# Nanobody substitutions against a bacterial clan AA aspartic protease

An arginine on a helix marks this site on a bacterial clan AA aspartic protease, offering a binder both a positive charge and a long side chain to lie against. All structures and outcomes described here are computed, and none has been tested in the laboratory.

The target sequence is: MITGVVRDDRQAIVHLMVRGPAGQEQEIEAIIDTGFDGWLSLPSSLVVRLGLVWHRRGRALLADGSESVFDIYEATVDWDGEMRRIPVDEVETVPLLGMSLLEGYELTVQVQPGGNVTIRAL

The starting nanobody is: QVQLVESGGGLVQPGGSLRLSCAASGFTISDDDSTWVRQAPGKGPEWIAVIYDNGKIYRTDSTKGRFTISRDNAKNTLYLQMTSLKPEDTALYYCAKLVTDNNYRMYRGPGTQVTVSS

The two are predicted to dock like this:
Amino acid sequence: MITGVVRDDRQAIVHLMVRGPAGQEQEIEAIIDTGFDGWLSLPSSLVVRLGLVWHRRGRALLADGSESVFDIYEATVDWDGEMRRIPVDEVETVPLLGMSLLEGYELTVQVQPGGNVTIRAL
Amino acid sequence: QVQLVESGGGLVQPGGSLRLSCAASGFTISDDDSTWVRQAPGKGPEWIAVIYDNGKIYRTDSTKGRFTISRDNAKNTLYLQMTSLKPEDTALYYCAKLVTDNNYRMYRGPGTQVTVSS
């Protein structure tokens, strides 16, 4: 079971240990984003700090019909007591946790400042 | 005004050596983490090495120990010592300052070209 909290601005957050290939470790604060269908997004500074390995270029179609191109890396995360290798999208925002990482879990959010966030295996 | 300016790139024969420099201004280089990254045309960026503000060093296994990051705090300068250069090391090399805060800011220089000609 993973737990987190709702902030004063109603963002649901969890803390995540992210690991790079040479033994780098960083605990990050990730915002849960149910509109994000990937695993995890990280800004360039974290990608570089963790020495993440580039895997491929990703493409997404934006609402206006244009194409967005972004880089995809690989990281290892501590997820519910298990080390998991996941793709990481390089996006210049605060870290986002996506629906692909939540697959197989029930997400419960008490949407008020200080409310509980609970992620529980189904 | 934060600035990073790389130098020391150029054309070198396989097996040669180069030392890249990254002159920092507008901040103290030991206050933050510093890193070297390279990017070859048509390829994704590749992290090379990082030195944290506490002096801890991590480096990529892909260069098999041929590249060494260091800094000289008195000169406010970051270095990358490159040895036994190979054609696959041909890339734009840039340094970056990594500021760990809630905004995860990164400042990078324009880079210096390294070309290893067979």

Numbering runs sequentially along each chain, without an antibody scheme. At the start, the target's Arg49 forms a salt bridge with the binder's Asp33 and also meets its Tyr52 and Leu98. Next door, the target's Val48 lies against the binder's Thr35, Val37, Leu98 and Met106. Every substitution is in the binder, and each mutant is built on and compared with the template, the best design so far.

1. What does Y58A+T100V do? The mutant comes out far behind in the prediction, with no reliable pose. Tyr58 in CDR2 covers the target's Ala22, Gly23 and Gln24, while Thr100 in CDR3 only grazes its Arg49. Losing the broad ring is a plausible cause, but the two effects cannot be separated.

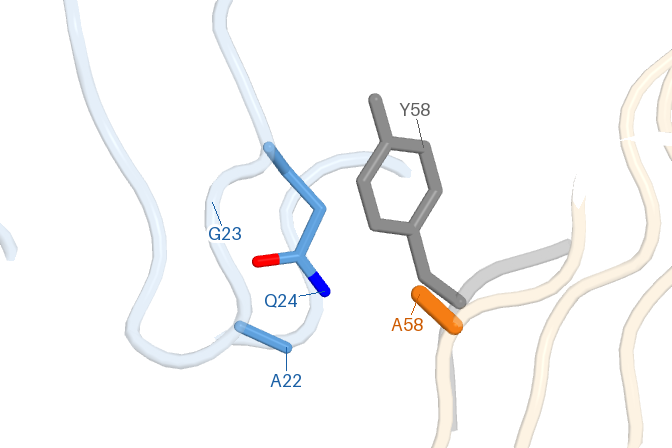
Y58A is shown beside target Ala22, Gly23 and Gln24, with the old side chain gray, the new one orange and the target's residues blue. Throughout, dashed lines are the polar contacts of just the one model drawn; only those that persist from model to model count as bonds in the text.

2. How does T100I fare? The modelled interface deteriorates. Isoleucine replaces a hydroxyl with more hydrocarbon near the target's Arg49, but its placement is uncertain, and threonine's faint contact does not explain the loss.

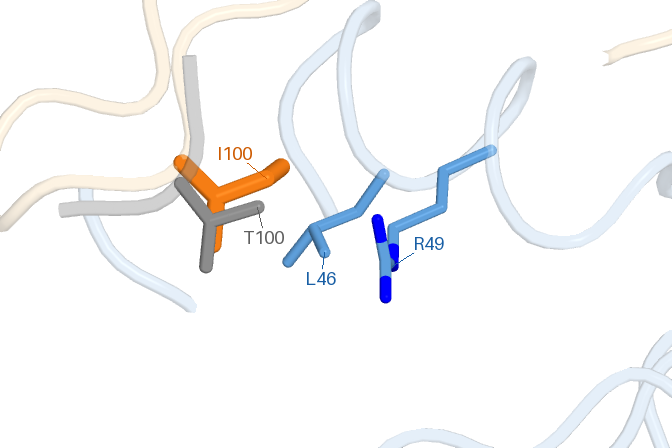
T100I appears with target Leu46 and Arg49.

3. What follows from Y52G+Y104E? The modelled interface deteriorates sharply, leaving no dependable pose. Tyr52 in CDR2 rests on the target's Arg49 and hydrogen-bonds to its backbone, while Tyr104 in CDR3 covers the target's Pro43, Leu46 and Pro95. Glycine has no side chain to offer and glutamate is a poor match for a nonpolar patch, so either could be responsible.

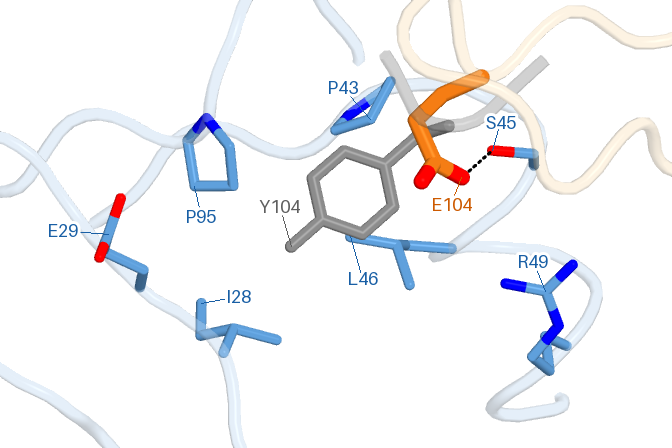
Y104E is drawn with target residues including Pro43, Leu46 and Pro95.

4. Where does L98E+R105Y land? It falls far behind in the prediction and cannot be placed with confidence. Leu98 in CDR3 sits against the target's Ser45, Val48 and Arg49, whereas Arg105 merely brushes that serine. Burying a charge at position 98 seems the likelier problem, though this pair alone cannot show it.

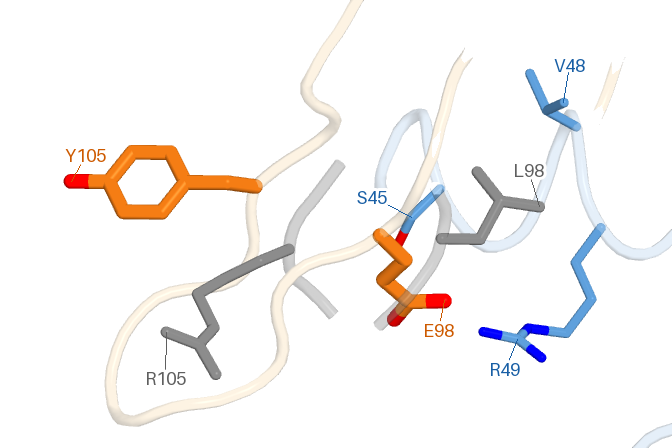
L98E+R105Y is laid onto the template's pose near target Ser45, Val48 and Arg49.

5. What happens with R105G? The modelled interface improves, and this mutant becomes the template. Glycine, like arginine, hardly meets the target's Ser45, but contacts shift elsewhere. The binder's Val99 gains a backbone hydrogen bond to that serine as its Tyr104 loses one, and its Thr100 settles against target Ser45 and Leu46. The binder's framework residues Pro45 and Trp47 lose contact with target Trp54 and Ala22, respectively. Glycine's flexibility may let CDR3 reseat itself.

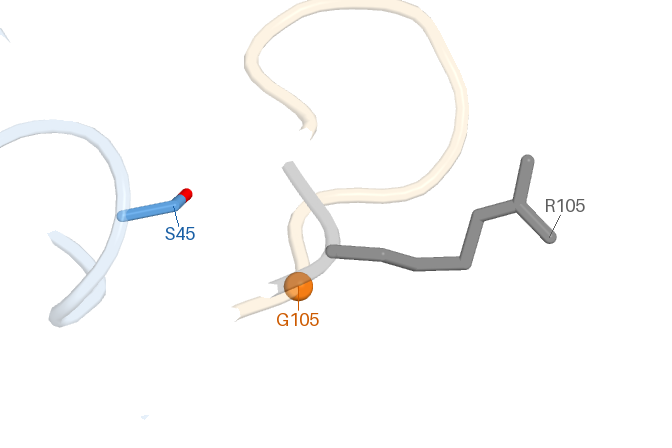
R105G is shown next to target Ser45.

6. How does T100I+Y104W compare? It comes out far behind in the prediction, and its pose is unresolved. In the template, Thr100 lies along the target's Ser45, Leu46 and Arg49, and Tyr104 fits against its Pro43, Leu46, Val94 and Pro95. Tryptophan may be too bulky there, although isoleucine could contribute.

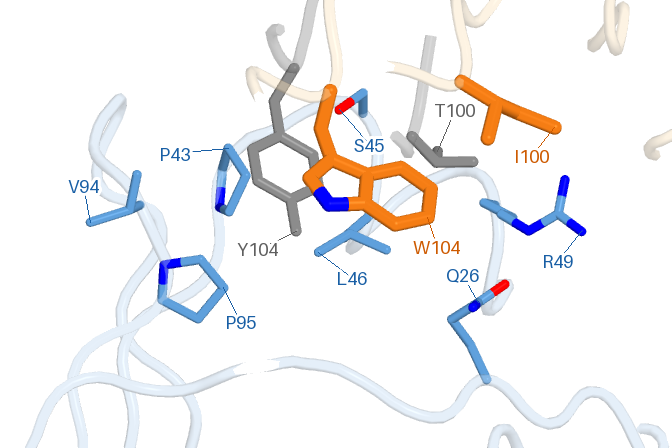
T100I+Y104W appears among target residues including Pro43, Leu46, Arg49 and Pro95.

7. What is the effect of S34M+T100I? The prediction is about level, so the template stays. Neither serine nor methionine at position 34 in CDR1 keeps a steady contact with the target. Ile100 meets the same target residues as threonine does: Ser45, Leu46 and Arg49.

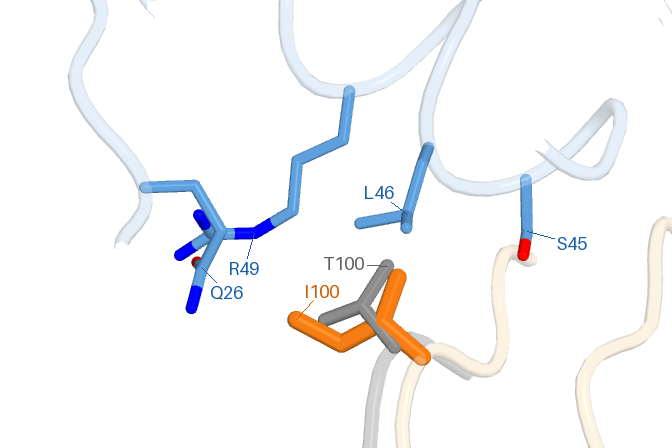
T100I is drawn with target Gln26, Ser45, Leu46 and Arg49.

8. What comes of Y52W+V99Y? The modelled interface deteriorates greatly, and no trustworthy pose emerges. Tryptophan lacks the hydroxyl with which Tyr52 probably bonds to the backbone of the target's Arg49. Val99 bonds to the target's Ser45 through backbone, which a larger side chain might displace. Either change could account for the result.

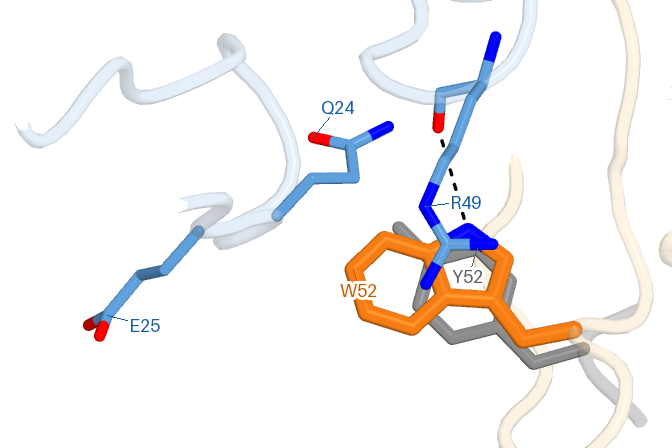
Y52W is shown with target Gln24, Glu25 and Arg49.

9. How does D101K+G105R turn out? It comes out far ahead in the prediction and becomes the template. Position 101 has no steady target contact before or after, Arg105 only skims the target's Ser45, and the binder's Trp47 regains the target's Ala22. With arginine restored, this design differs from the start only by D101K, so the gain over the start belongs to lysine. Direct contacts do not explain it, though a change in the loop's charge or shape might.

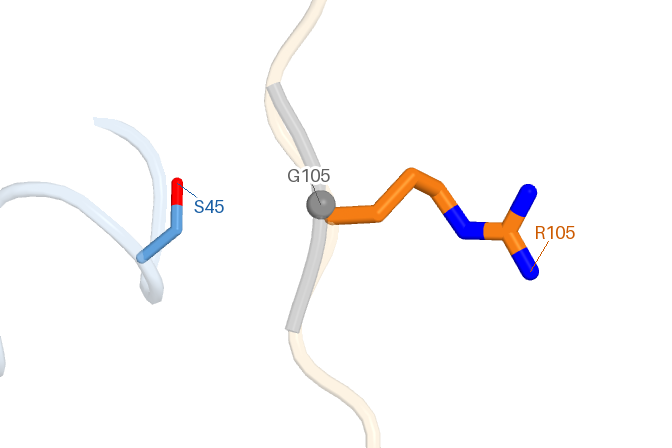
G105R appears beside target Ser45.

10. What does T100I+R105H bring? The modelled interface improves, and both substitutions join Lys101 in the template. Ile100 keeps threonine's contacts with the target's Leu46 and Arg49 but drops Ser45, which His105, like arginine, scarcely reaches. Isoleucine may suit the leucine and the arginine's hydrocarbon stem. Its earlier showings suggest that any benefit depends on the surrounding loop, and histidine's share is unknown.

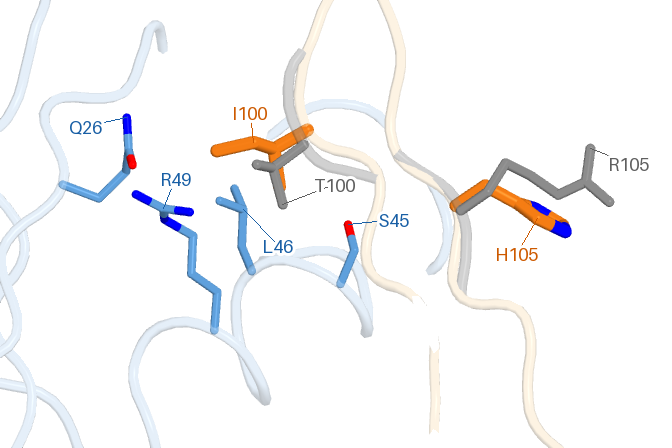
T100I+R105H is drawn with target Gln26, Ser45, Leu46 and Arg49.

11. And V99H+Y104V? The prediction puts it far behind, without a settled pose. Valine is nonpolar but probably too short to span the target's Pro43, Leu46 and Pro95 as Tyr104 does. Histidine may also disturb the backbone hydrogen bond from the binder's position 99 to the target's Ser45.

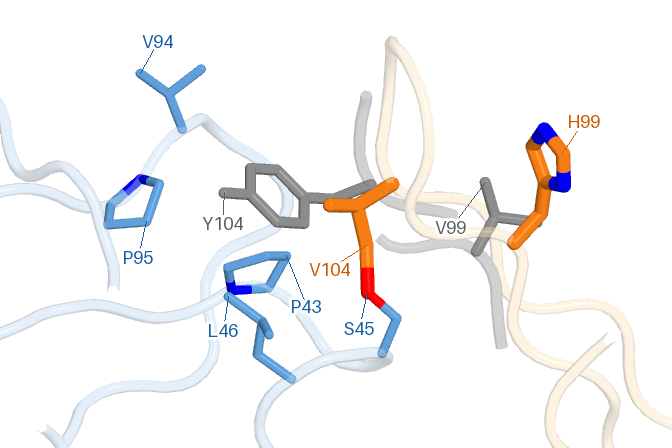
V99H+Y104V is shown with target Pro43, Ser45, Leu46, Val94 and Pro95.

12. What changes with D33E+Y104S? The modelled interface deteriorates severely, and the new contacts are uncertain. Glutamate keeps the charge of Asp33, but its extra length may misalign the salt bridge to the target's Arg49. Serine, meanwhile, removes the ring that covers the target's Pro43, Leu46 and Pro95.

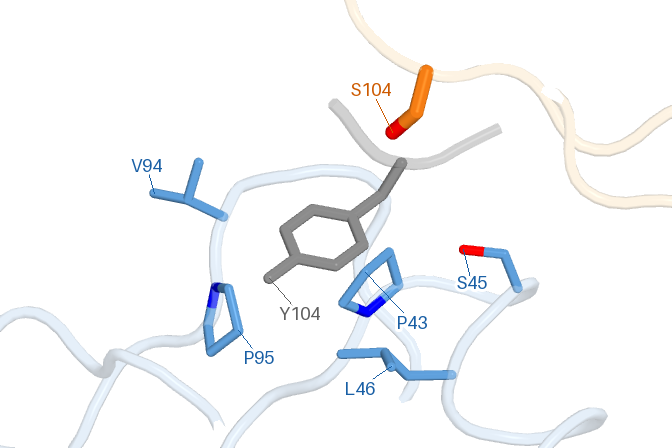
Y104S is laid onto the template's pose near target residues including Pro43, Leu46 and Pro95.

13. Where does H105T stand? It comes out behind in the prediction. Both side chains make only glancing contact with the target's Ser45, yet the binder's Val99 loses its backbone hydrogen bond to that residue. As with glycine, position 105 seems to act through the way the loop sits.

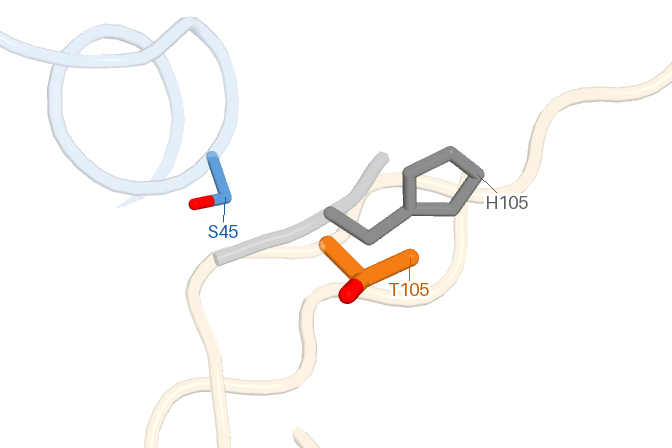
H105T appears next to target Ser45.

14. What results from I100V+N102D? The modelled interface deteriorates steeply. Val100 still meets the target's Leu46 and Arg49 and adds Ser45, while position 102 has no lasting contact either way, so the contacts offer little explanation. The added negative charge might undo what D101K provides, but it is not tested alone.

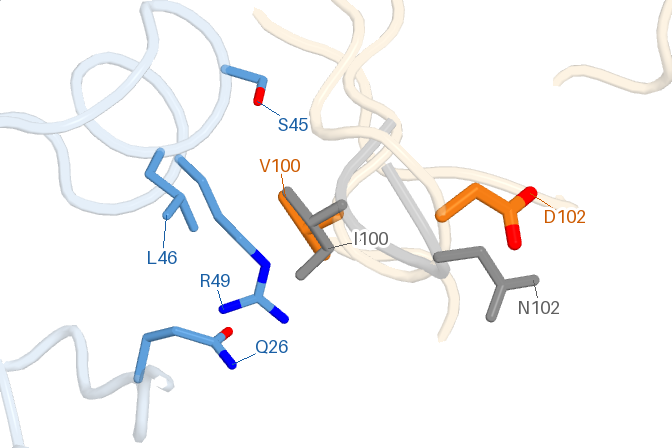
I100V+N102D is drawn with target Gln26, Ser45, Leu46 and Arg49.

15. How does Y58H+Y104K perform? This mutant ends up far behind in the prediction, with no convincing placement. Histidine offers a smaller, more polar ring to the target's Ala22, Gly23 and Gln24, and lysine brings a charge to its Pro43, Leu46 and Pro95. Both plausibly sacrifice the flat packing surface that tyrosine supplies.

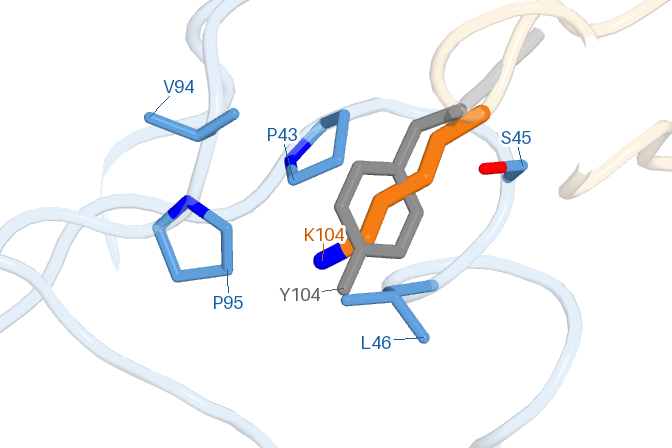
Y104K is overlaid on the template's pose beside target residues including Pro43, Leu46 and Pro95.

16. What does L98E do alone? The modelled interface deteriorates sharply, and the pose becomes unreliable. Leucine nestles against the target's Ser45, Val48 and Arg49. Glutamate might seem a natural partner for that arginine, but it would probably have to shed water beside the nonpolar valine. This substitution could by itself account for the outcome of the fourth mutant.

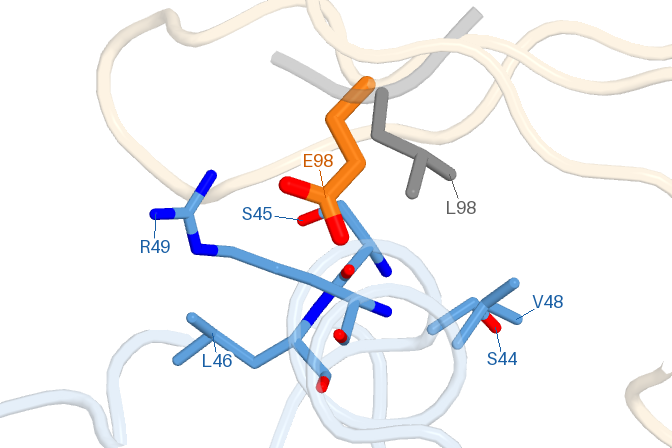
L98E is laid onto the template's pose with target Ser44, Ser45, Leu46, Val48 and Arg49.

17. What about D33E+L98D? It comes out far behind in the prediction, lacking a credible pose. Aspartate puts a charge where leucine meets the target's helix, consistent with the effect of glutamate there. Whether lengthening Asp33 also harms the salt bridge to the target's Arg49 remains open.

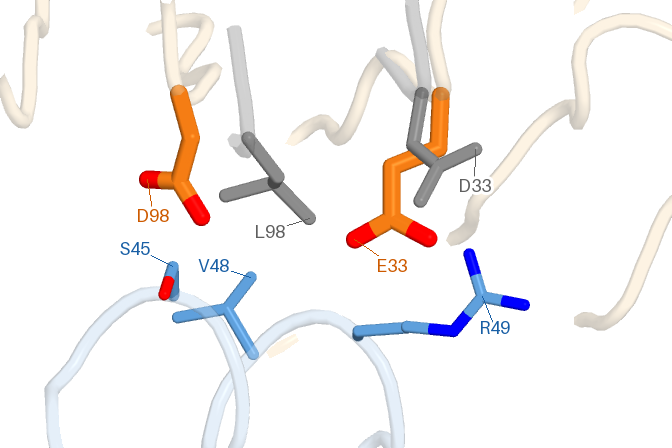
D33E+L98D is overlaid on the template's pose near target Ser45, Val48 and Arg49.

The best design overall is the tenth mutant, which carries T100I+D101K+R105H. It comes out far ahead of the start in the prediction, with a confidently modelled interface.

Its sequence is: QVQLVESGGGLVQPGGSLRLSCAASGFTISDDDSTWVRQAPGKGPEWIAVIYDNGKIYRTDSTKGRFTISRDNAKNTLYLQMTSLKPEDTALYYCAKLVIKNNYHMYRGPGTQVTVSS

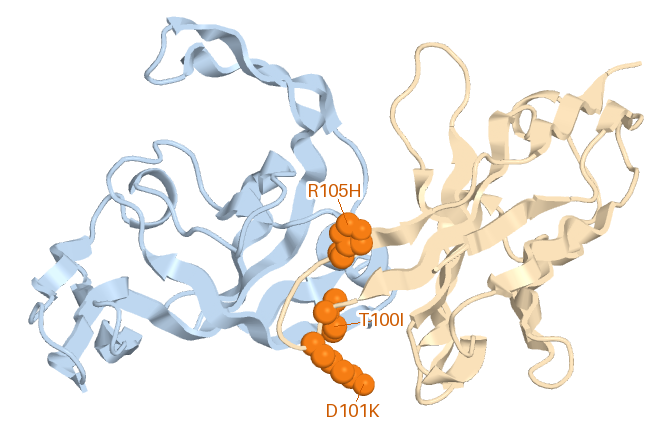
The whole final complex is shown with the target pale blue, the binder pale orange and the side chains that differ from the start as orange spheres.

What does this target want from a binder? The predictions favor enclosing its helix from Ser44 to Arg49. The binder's Asp33 and Tyr52 give the arginine a salt bridge and a hydrogen bond to its backbone, nonpolar Leu98, Ile100 and Met106 cover the helix, and Val99 adds a backbone hydrogen bond. On the flanks, the binder's Tyr58 covers target Ala22 to Gln24, and its Tyr104 covers target Pro43, Leu46 and Pro95. Away from the main contacts, the predictions favor lysine over aspartate at binder position 101 and histidine over threonine at 105.

The clearest thing to avoid is an acidic side chain at binder position 98. The predictions also favor keeping the binder's Asp33, Tyr52, Tyr58, Val99 and Tyr104, although the evidence for each comes only from paired substitutions.